The starting design is a 72-residue helical minibinder set against nucleoside 2-deoxyribosyltransferase from Chloroflexota, which it meets mainly with its first and third helices. All structures and binding outcomes here come from a computational model that assesses predicted interfaces, and none is measured.

Target sequence: MMHVFIAGLMQGSREDHLIDAQDYRSRITQALQVHVPGVKITDPYGLHPDSINYGLEKVRDTFVSMADLAGEADVLIAYLPQASMGTAIEMWTAFNANKYIIVVTPLKHNWVVRVTADEILPDLDTLLKQIENGRLAQLLDRKRLSPD

Starting binder sequence: MTDFLEEWLGNRAEVLGLTDEQAEEIRAALARALERNPDAFDAFRAEYRKSIRLPSEEAYRRLLEVAERYAQ

This is the structural model for those sequences.
């Protein structure tokens, strides 16, 4: 069973012109559910849709638990159209746990991206194509999880 | 797979400050390791994670050693 963590910009604003039709986390989740049978998906936005209204203690608890979950997944997929400190923390956590990291970003020279990412993809459509074509599952079949 | 390995290792070699010759030596060993041992990819990635904390010459030696070990 593969576990995927979806990292990316928090959806703080309710509205962009196309945001509901172009929600990256919904598109990634749907592709994974269709093409990776039995996948477990952790989506911080889906778990905490009202996080913009959280008080500081709940923000702290949420931050810690999401960082921990990023290190427990098999694969972290980050959507970074622009820099995000929260996403960078999740990437660093996954990296230190030796997890596979795929980042969708135009920021190919960003230090967090260059140091931590196993794959750097230019756009969401490229990622979705790799999921639909089975390439992600094939890459993970070559890996064996440490017995620890 | 060859294009993937070249791009993947090329980025890591740049981060570590390796020369083109050092990177190619590691790439060749890792390519052989990947053909022979399914654990090679994860083992190399784990060594890279440690190596980003080391001077470039030590990172080179450790990465080459792990790739060659899994290429046997």

Binder helix 1 follows the target stretch from R114 to E119. F4 rests on E119, W8 and R12 engage D118, N11 and R12 hydrogen-bond to the target backbone, E14 pairs with R114, and V15 lies against R114 and V115. On binder helix 3, R45 reaches target N98, K99, Y100 and D118, while Y48, R49 and I52 cover the target helix bearing W92, F95 and N96. Throughout, residues numbered above 72 are the target's and the rest are the binder's. Each candidate is built on and compared with the working design, the best so far.

The first candidate carries F4T, replacing the helix 1 ring that rests on target E119. It is predicted to weaken binding and is set aside. Threonine makes no lasting target contact here, which suggests that the smaller side chain gives up useful packing in this background.

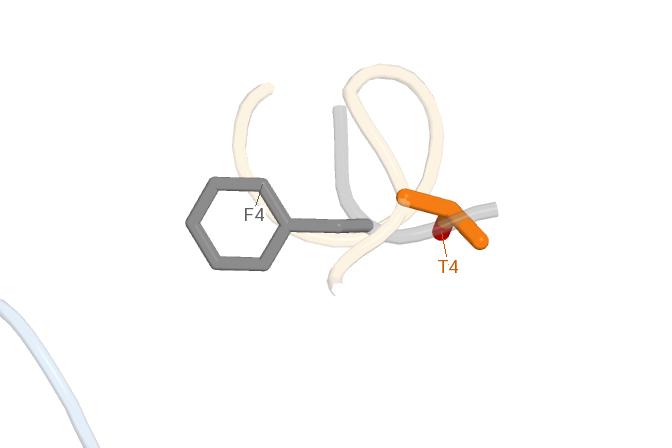
F4T, with the old binder laid onto the new pose, the old side chain gray and the new one orange; target residues, blue in close-ups, are too distant to be drawn here. In every panel, a dashed line is a polar contact in that particular model; the text follows the consensus of the predictions, so the two can differ.

E7R+I52K changes a glutamate with no regular target partner and the isoleucine lying against target W92 and F95. This candidate is far less likely to bind, by the model, and is dropped. It cannot be placed reliably on the target. A charge on that aromatic patch may be costly, but its effect cannot be separated from that of E7R.

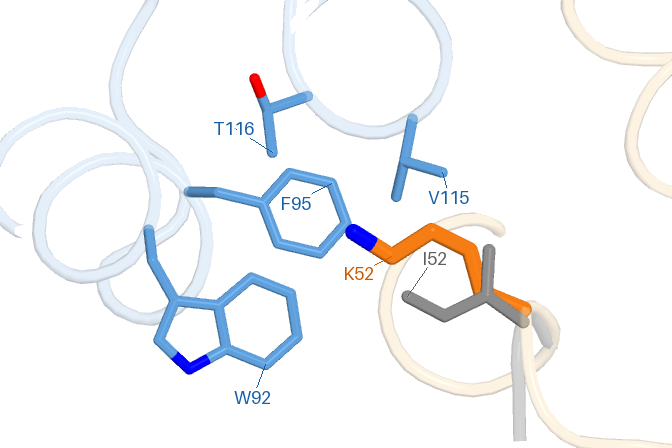
I52K, laid onto the earlier design's pose, with target W92, F95, V115 and T116.

In N11V+R12L, the old asparagine hydrogen-bonds to the backbone of target R114, and the old arginine bonds to the backbone of A117 and pairs with D118. The pair is predicted to diminish binding and is not kept. The new pose is uncertain, but neither aliphatic side chain can form hydrogen bonds, a plausible handicap opposite exposed backbone.

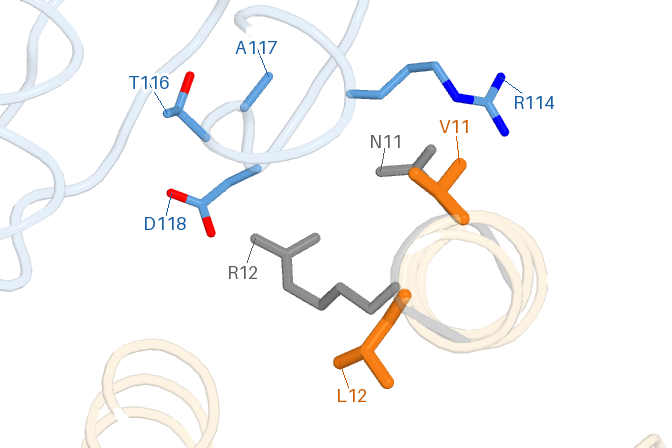
N11V+R12L beside target R114, T116, A117 and D118.

M1V+R45V replaces a methionine touching target R142 and an arginine that bonds to the backbone of N98 and K99, lies on Y100 and pairs with D118. Binding is predicted to weaken greatly, so the starting design stays. No trustworthy pose emerges. Valine lacks arginine's reach and charge, and its branching suits a helix poorly, though either change could be responsible.

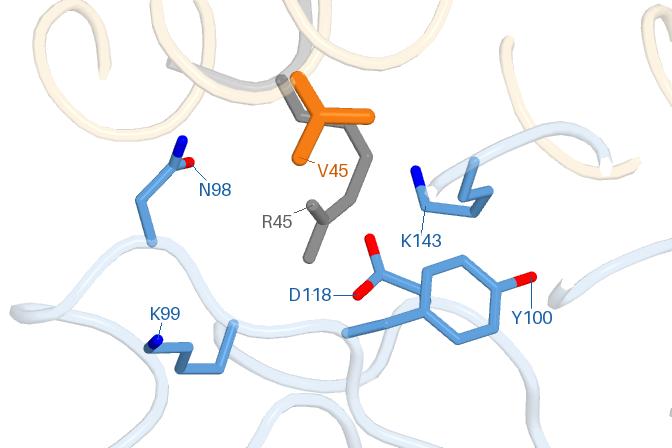
R45V among target N98, K99, Y100, D118 and K143.

Y48V removes a helix 3 tyrosine that leans on target F95 and hydrogen-bonds to the backbone of V115. The candidate is about as likely to bind as before, by the model, and is not adopted. Valine holds no target contact. Meanwhile binder R12 trades its D118 salt bridge for backbone bonds to R114 and V115, and F4 picks up R135, which may offset the loss.

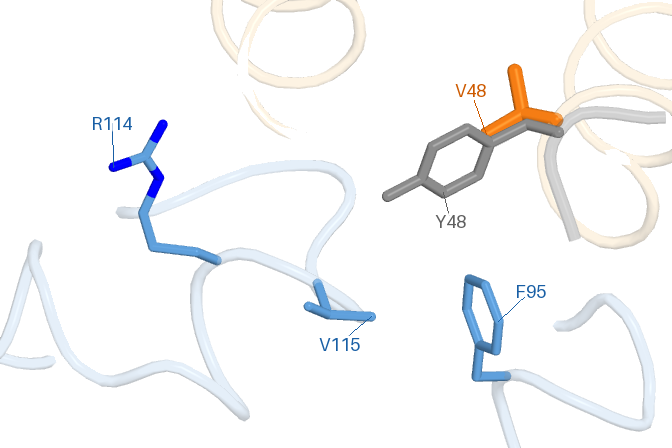
Y48V with target F95, R114 and V115.

F41H+D42N alters neighbors on helix 3, where F41 sits against target K143 and D42 only grazes N98 and K143. Predicted binding is essentially unchanged, and the working design stands. Histidine turns to Y100, and asparagine brushes R142, K143 and S146. Binder R12 and R49 gain contacts while W8 loses its hydrogen bond to D118, so gains and losses may cancel.

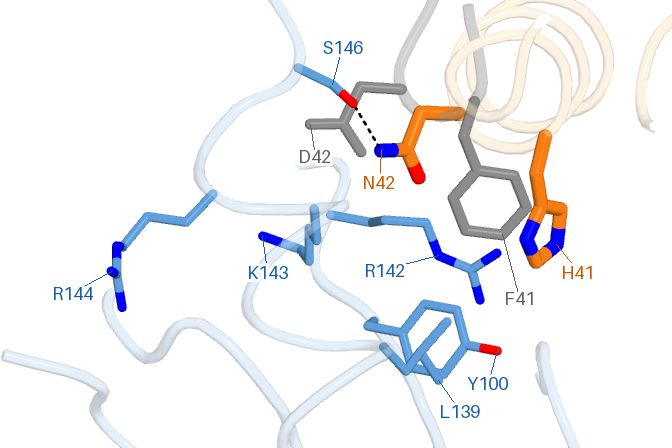
F41H+D42N near target Y100, R142, K143 and S146.

N11Y+I52F puts aromatic rings in place of the asparagine bonded to the backbone of target R114 and the isoleucine on W92 and F95. It is predicted to diminish binding sharply and is discarded. The pose is too uncertain to assign contacts. Either ring could be too bulky for its site, but the pair does not reveal which.

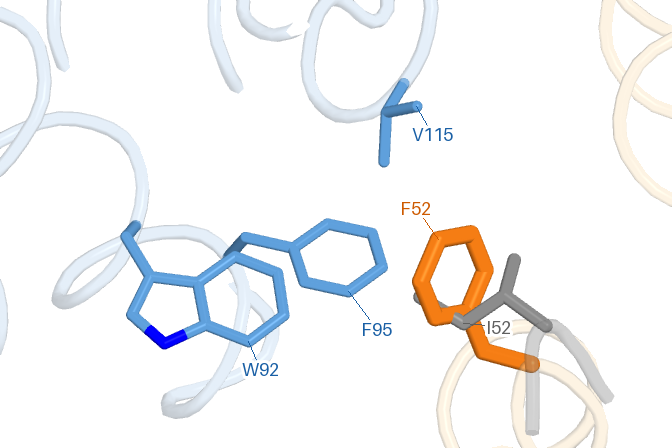
I52F next to target W92, F95 and V115.

L5E introduces an acid at a helix 1 leucine that has no persistent target contact. The change is predicted to strengthen binding and enters the working design. E5 forms a salt bridge with target R144, binder L34 settles against the same arginine, and R12 adds a backbone bond to R114, although V15 leaves V115. Complementing a previously unpaired positive charge is a likely contributor.

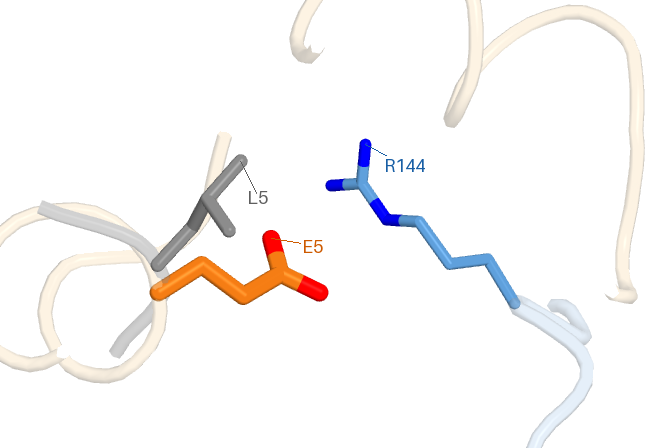
L5E and target R144.

A31I+E35K falls on helix 2, where A31 has no target partner and E35 only skims R144. The candidate is less likely to bind than the L5E design, by the model, and is rejected. Neither new residue holds on to the target, and both E5 and L34 lose R144. Lysine may repel that arginine, though the added bulk at position 31 could also matter.

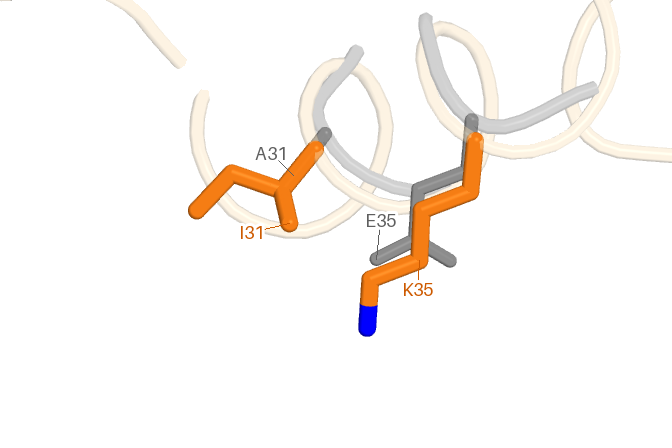
A31I+E35K, with no target residue near enough to be drawn.

E14R reverses the charge of the glutamate paired with target R114. Binding is predicted to weaken markedly, and E14 is retained. The new arginine finds no stable partner, binder N11 loses its hydrogen bonds to R114, and L34 leaves R144. Placing like charges together probably disturbs the neighboring bonds as well as removing the salt bridge.

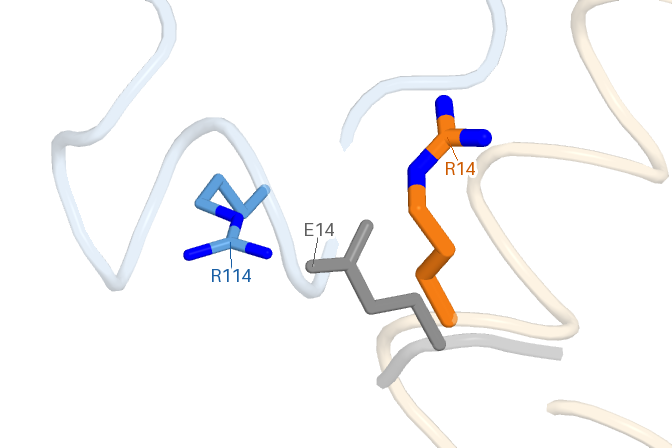
E14R opposite target R114.

L34Q swaps the helix 2 leucine resting on target R144 for a polar amide. It is predicted to diminish binding greatly and is not carried forward. Glutamine does not engage the target, and binder N11 again loses its bonds to R114, although R49 gains one to the backbone of N96. Effects this distant suggest that leucine may also help hold the binder's helices in position.

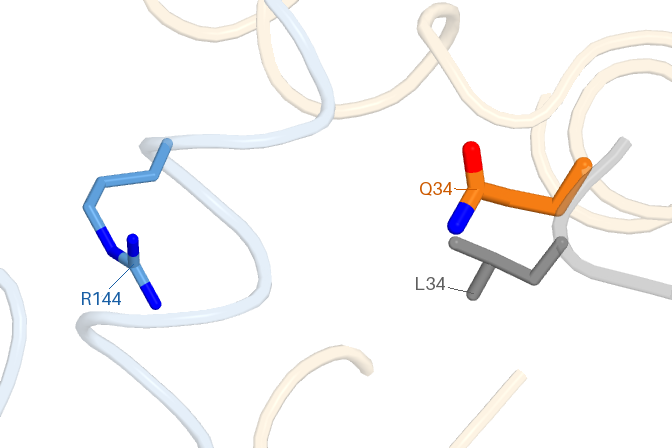
L34Q beside target R144.

R49W replaces the helix 3 arginine lying across target F95, N96 and N98. By the model, this candidate is much less likely to bind, so arginine stays. Tryptophan still touches F95 and N96 and bonds to the F95 backbone, but binder I52 moves from W92 to V115, and E5 and L34 lose R144. The rigid ring may be accommodated only by unsettling its surroundings.

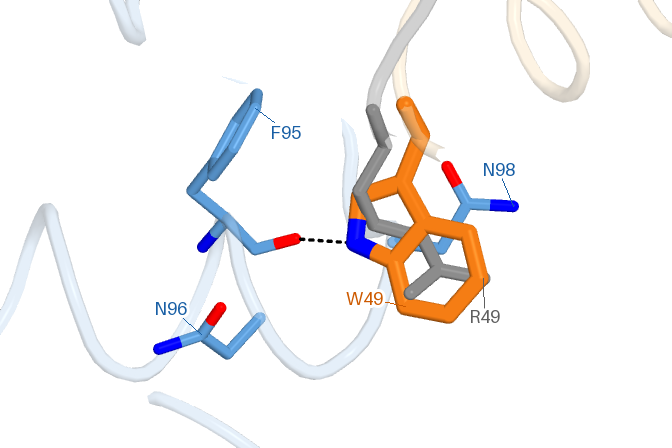
R49W against target F95, N96 and N98.

R12G+R49P removes two arginines. R12 bonds to the backbone of target R114 and A117 and pairs with D118, while R49 covers F95, N96 and N98. The pair is predicted to weaken binding and is set aside. Glycine contacts nothing consistently, proline keeps only F95, and the binder shifts, losing R144 and bringing R45 near the like charge of K143. Both new residues tend to destabilize helices, which may compound the lost contacts.

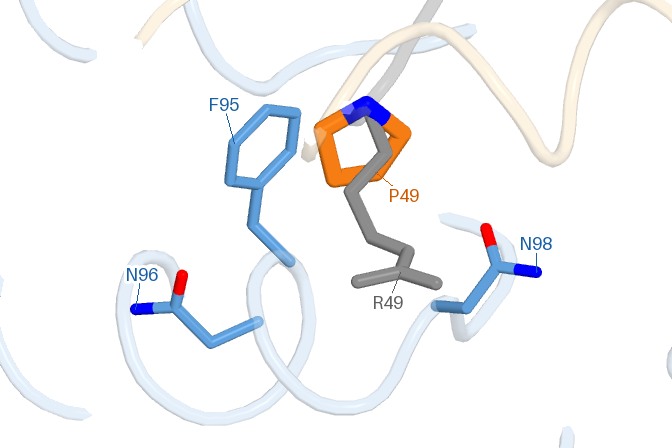
R49P with target F95, N96 and N98.

R12K keeps the positive charge at the position that bonds to the backbone of target R114 and A117 and pairs with D118. It is predicted to boost binding and joins L5E in the working design. Lysine hydrogen-bonds to the backbone of R114, V115 and A117, and binder V15 regains V115. This position's salt bridge to D118 disappears, as do the E5 and L34 contacts with R144. The compact ammonium group appears to fit the cluster of backbone carbonyls well enough to outweigh those losses.

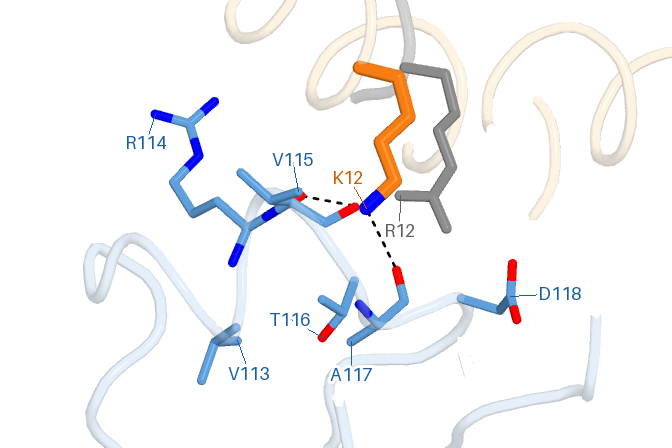
R12K along the target stretch from V113 to D118.

R49Q puts a neutral, flexible side chain where arginine spans target F95, N96 and N98. Predicted binding holds level, and the L5E+R12K design is kept. Glutamine stays on F95 and hydrogen-bonds to N96. The position therefore seems to need an adaptable shape more than a positive charge.

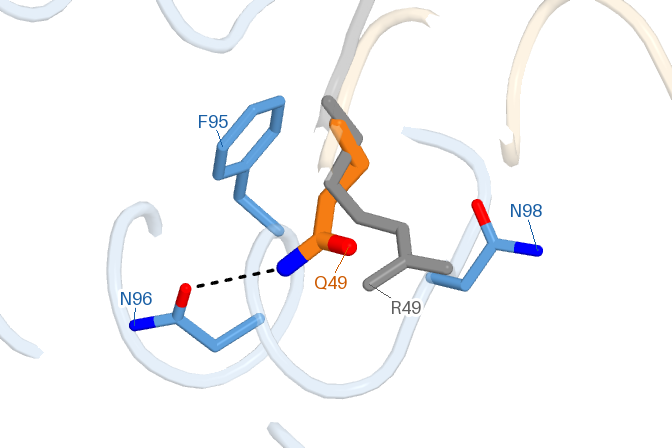
R49Q near target F95, N96 and N98.

R45A truncates the arginine that bonds to the backbone of target K99, rests on Y100 and pairs with D118, close to the positive K143. The candidate is about equally likely to bind, by the model, and is not taken up. Alanine has no target contact, but binder R49 leaves N96 to pair with D118, and I52 moves from W92 to V115. This substitute salt bridge and relief from K143 may compensate. The earlier M1V+R45V result is thus hard to attribute to loss of the arginine alone.

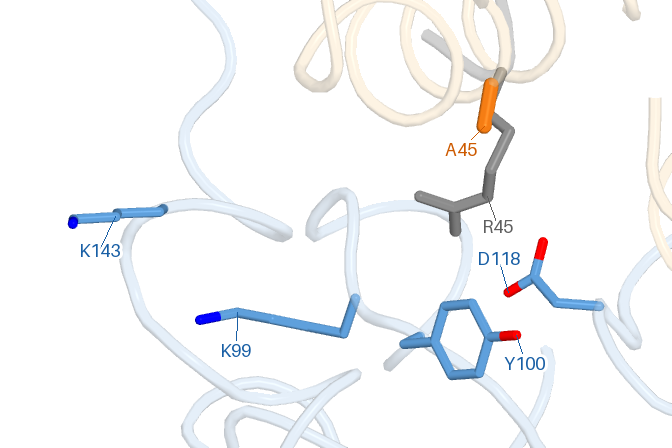
R45A with target K99, Y100, D118 and K143.

R53E reverses the charge of a helix 3 residue in only glancing contact with target W92 and N96. It is predicted to diminish binding and is dropped. Glutamate makes no lasting target contact and the other contacts are unchanged, so they offer little explanation.

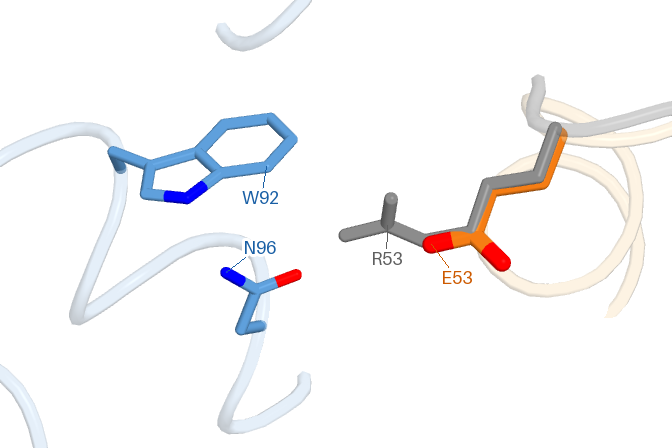
R53E near target W92 and N96.

F4L+I52F exchanges hydrophobic side chains at two sites, with F4 now lying on target Y100 and E119, and I52 on W92 and F95. Binding is predicted to weaken severely, and neither change is kept. Leucine retains only E119, while F52 touches W92 and V115 but not F95. Binder K12 loses its backbone bond to V115, and R49 leaves N96. Both candidates containing I52F fare very poorly, which hints at crowding, although that change is never tested alone.

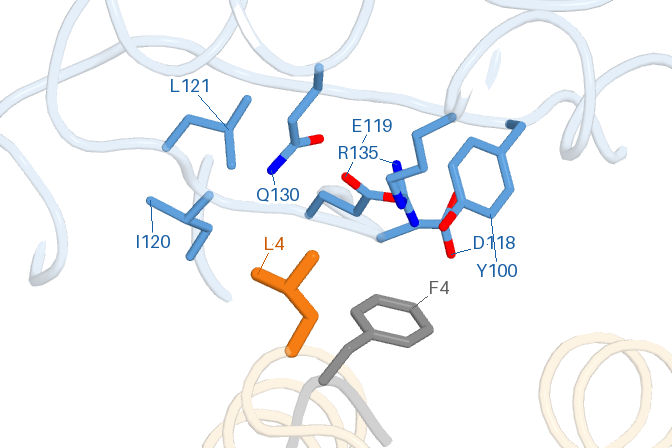
F4L with nearby target residues including Y100, D118, E119 and R135.

F4T+F44M replaces the ring on target Y100 and E119 together with a helix 3 phenylalanine that has no regular target contact. This candidate is more likely to bind, by the model, and becomes the working design. Threonine rests on E119 and methionine stays off the target, so the contacts do not explain the gain. Because F4T alone is unfavorable in the starting design, F44M or the intervening changes may alter how the helices pack and present position 4.

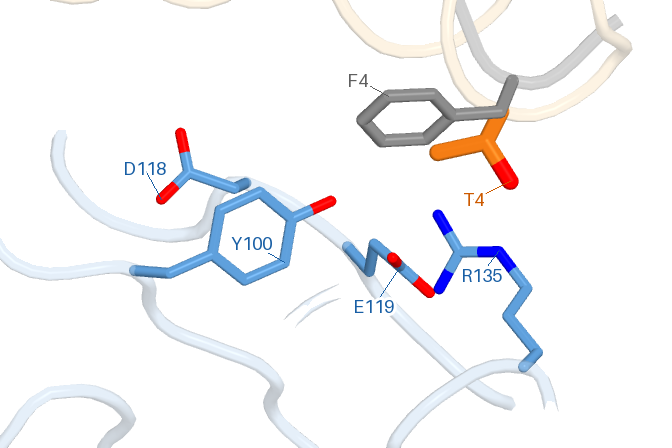
F4T with target Y100, D118, E119 and R135.

The best design overall is F4T+L5E+R12K+F44M. It has a confidently predicted interface and is far more likely to bind than the starting design, by the model.

Final binder sequence: MTDTEEEWLGNKAEVLGLTDEQAEEIRAALARALERNPDAFDAMRAEYRKSIRLPSEEAYRRLLEVAERYAQ

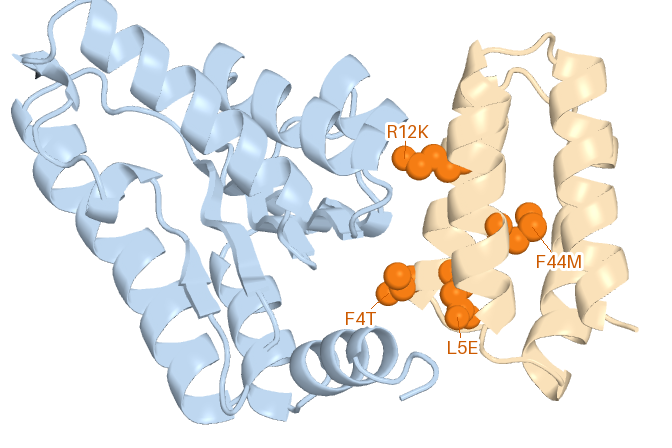
The final complex, with the target pale blue, the binder pale orange and the side chains that differ from the start as orange spheres.

The predictions favor a binder whose first helix matches the backbone and charges of target R114 to D118. The clearest preferences are lysine at binder position 12, donating hydrogen bonds to the backbone of R114, V115 and A117, and an acid at 14 facing R114. W8 on D118, N11 on R114 and V15 on R114 and V115 complete this surface, though none is tested alone. On helix 3, the predictions favor a medium-sized aliphatic residue at 52 against target W92 and F95, judging from paired changes, and a flexible arginine or glutamine at 49. R45 and Y48 contact the target, yet each can be shortened individually at little predicted cost.

Away from these patches, the model prefers glutamate at binder position 5 and leucine at 34, even though their contacts with target R144 do not persist, and it favors threonine at 4 only in the later design alongside methionine at 44. The changes it disfavors are a positive charge at 14, a polar amide at 34, tryptophan at 49 and an acid at 53. Less certainly, because they come in pairs, it also disfavors charge or aromatic bulk at 52, nonpolar residues at 11 and 12, and glycine or proline within the contacting helices.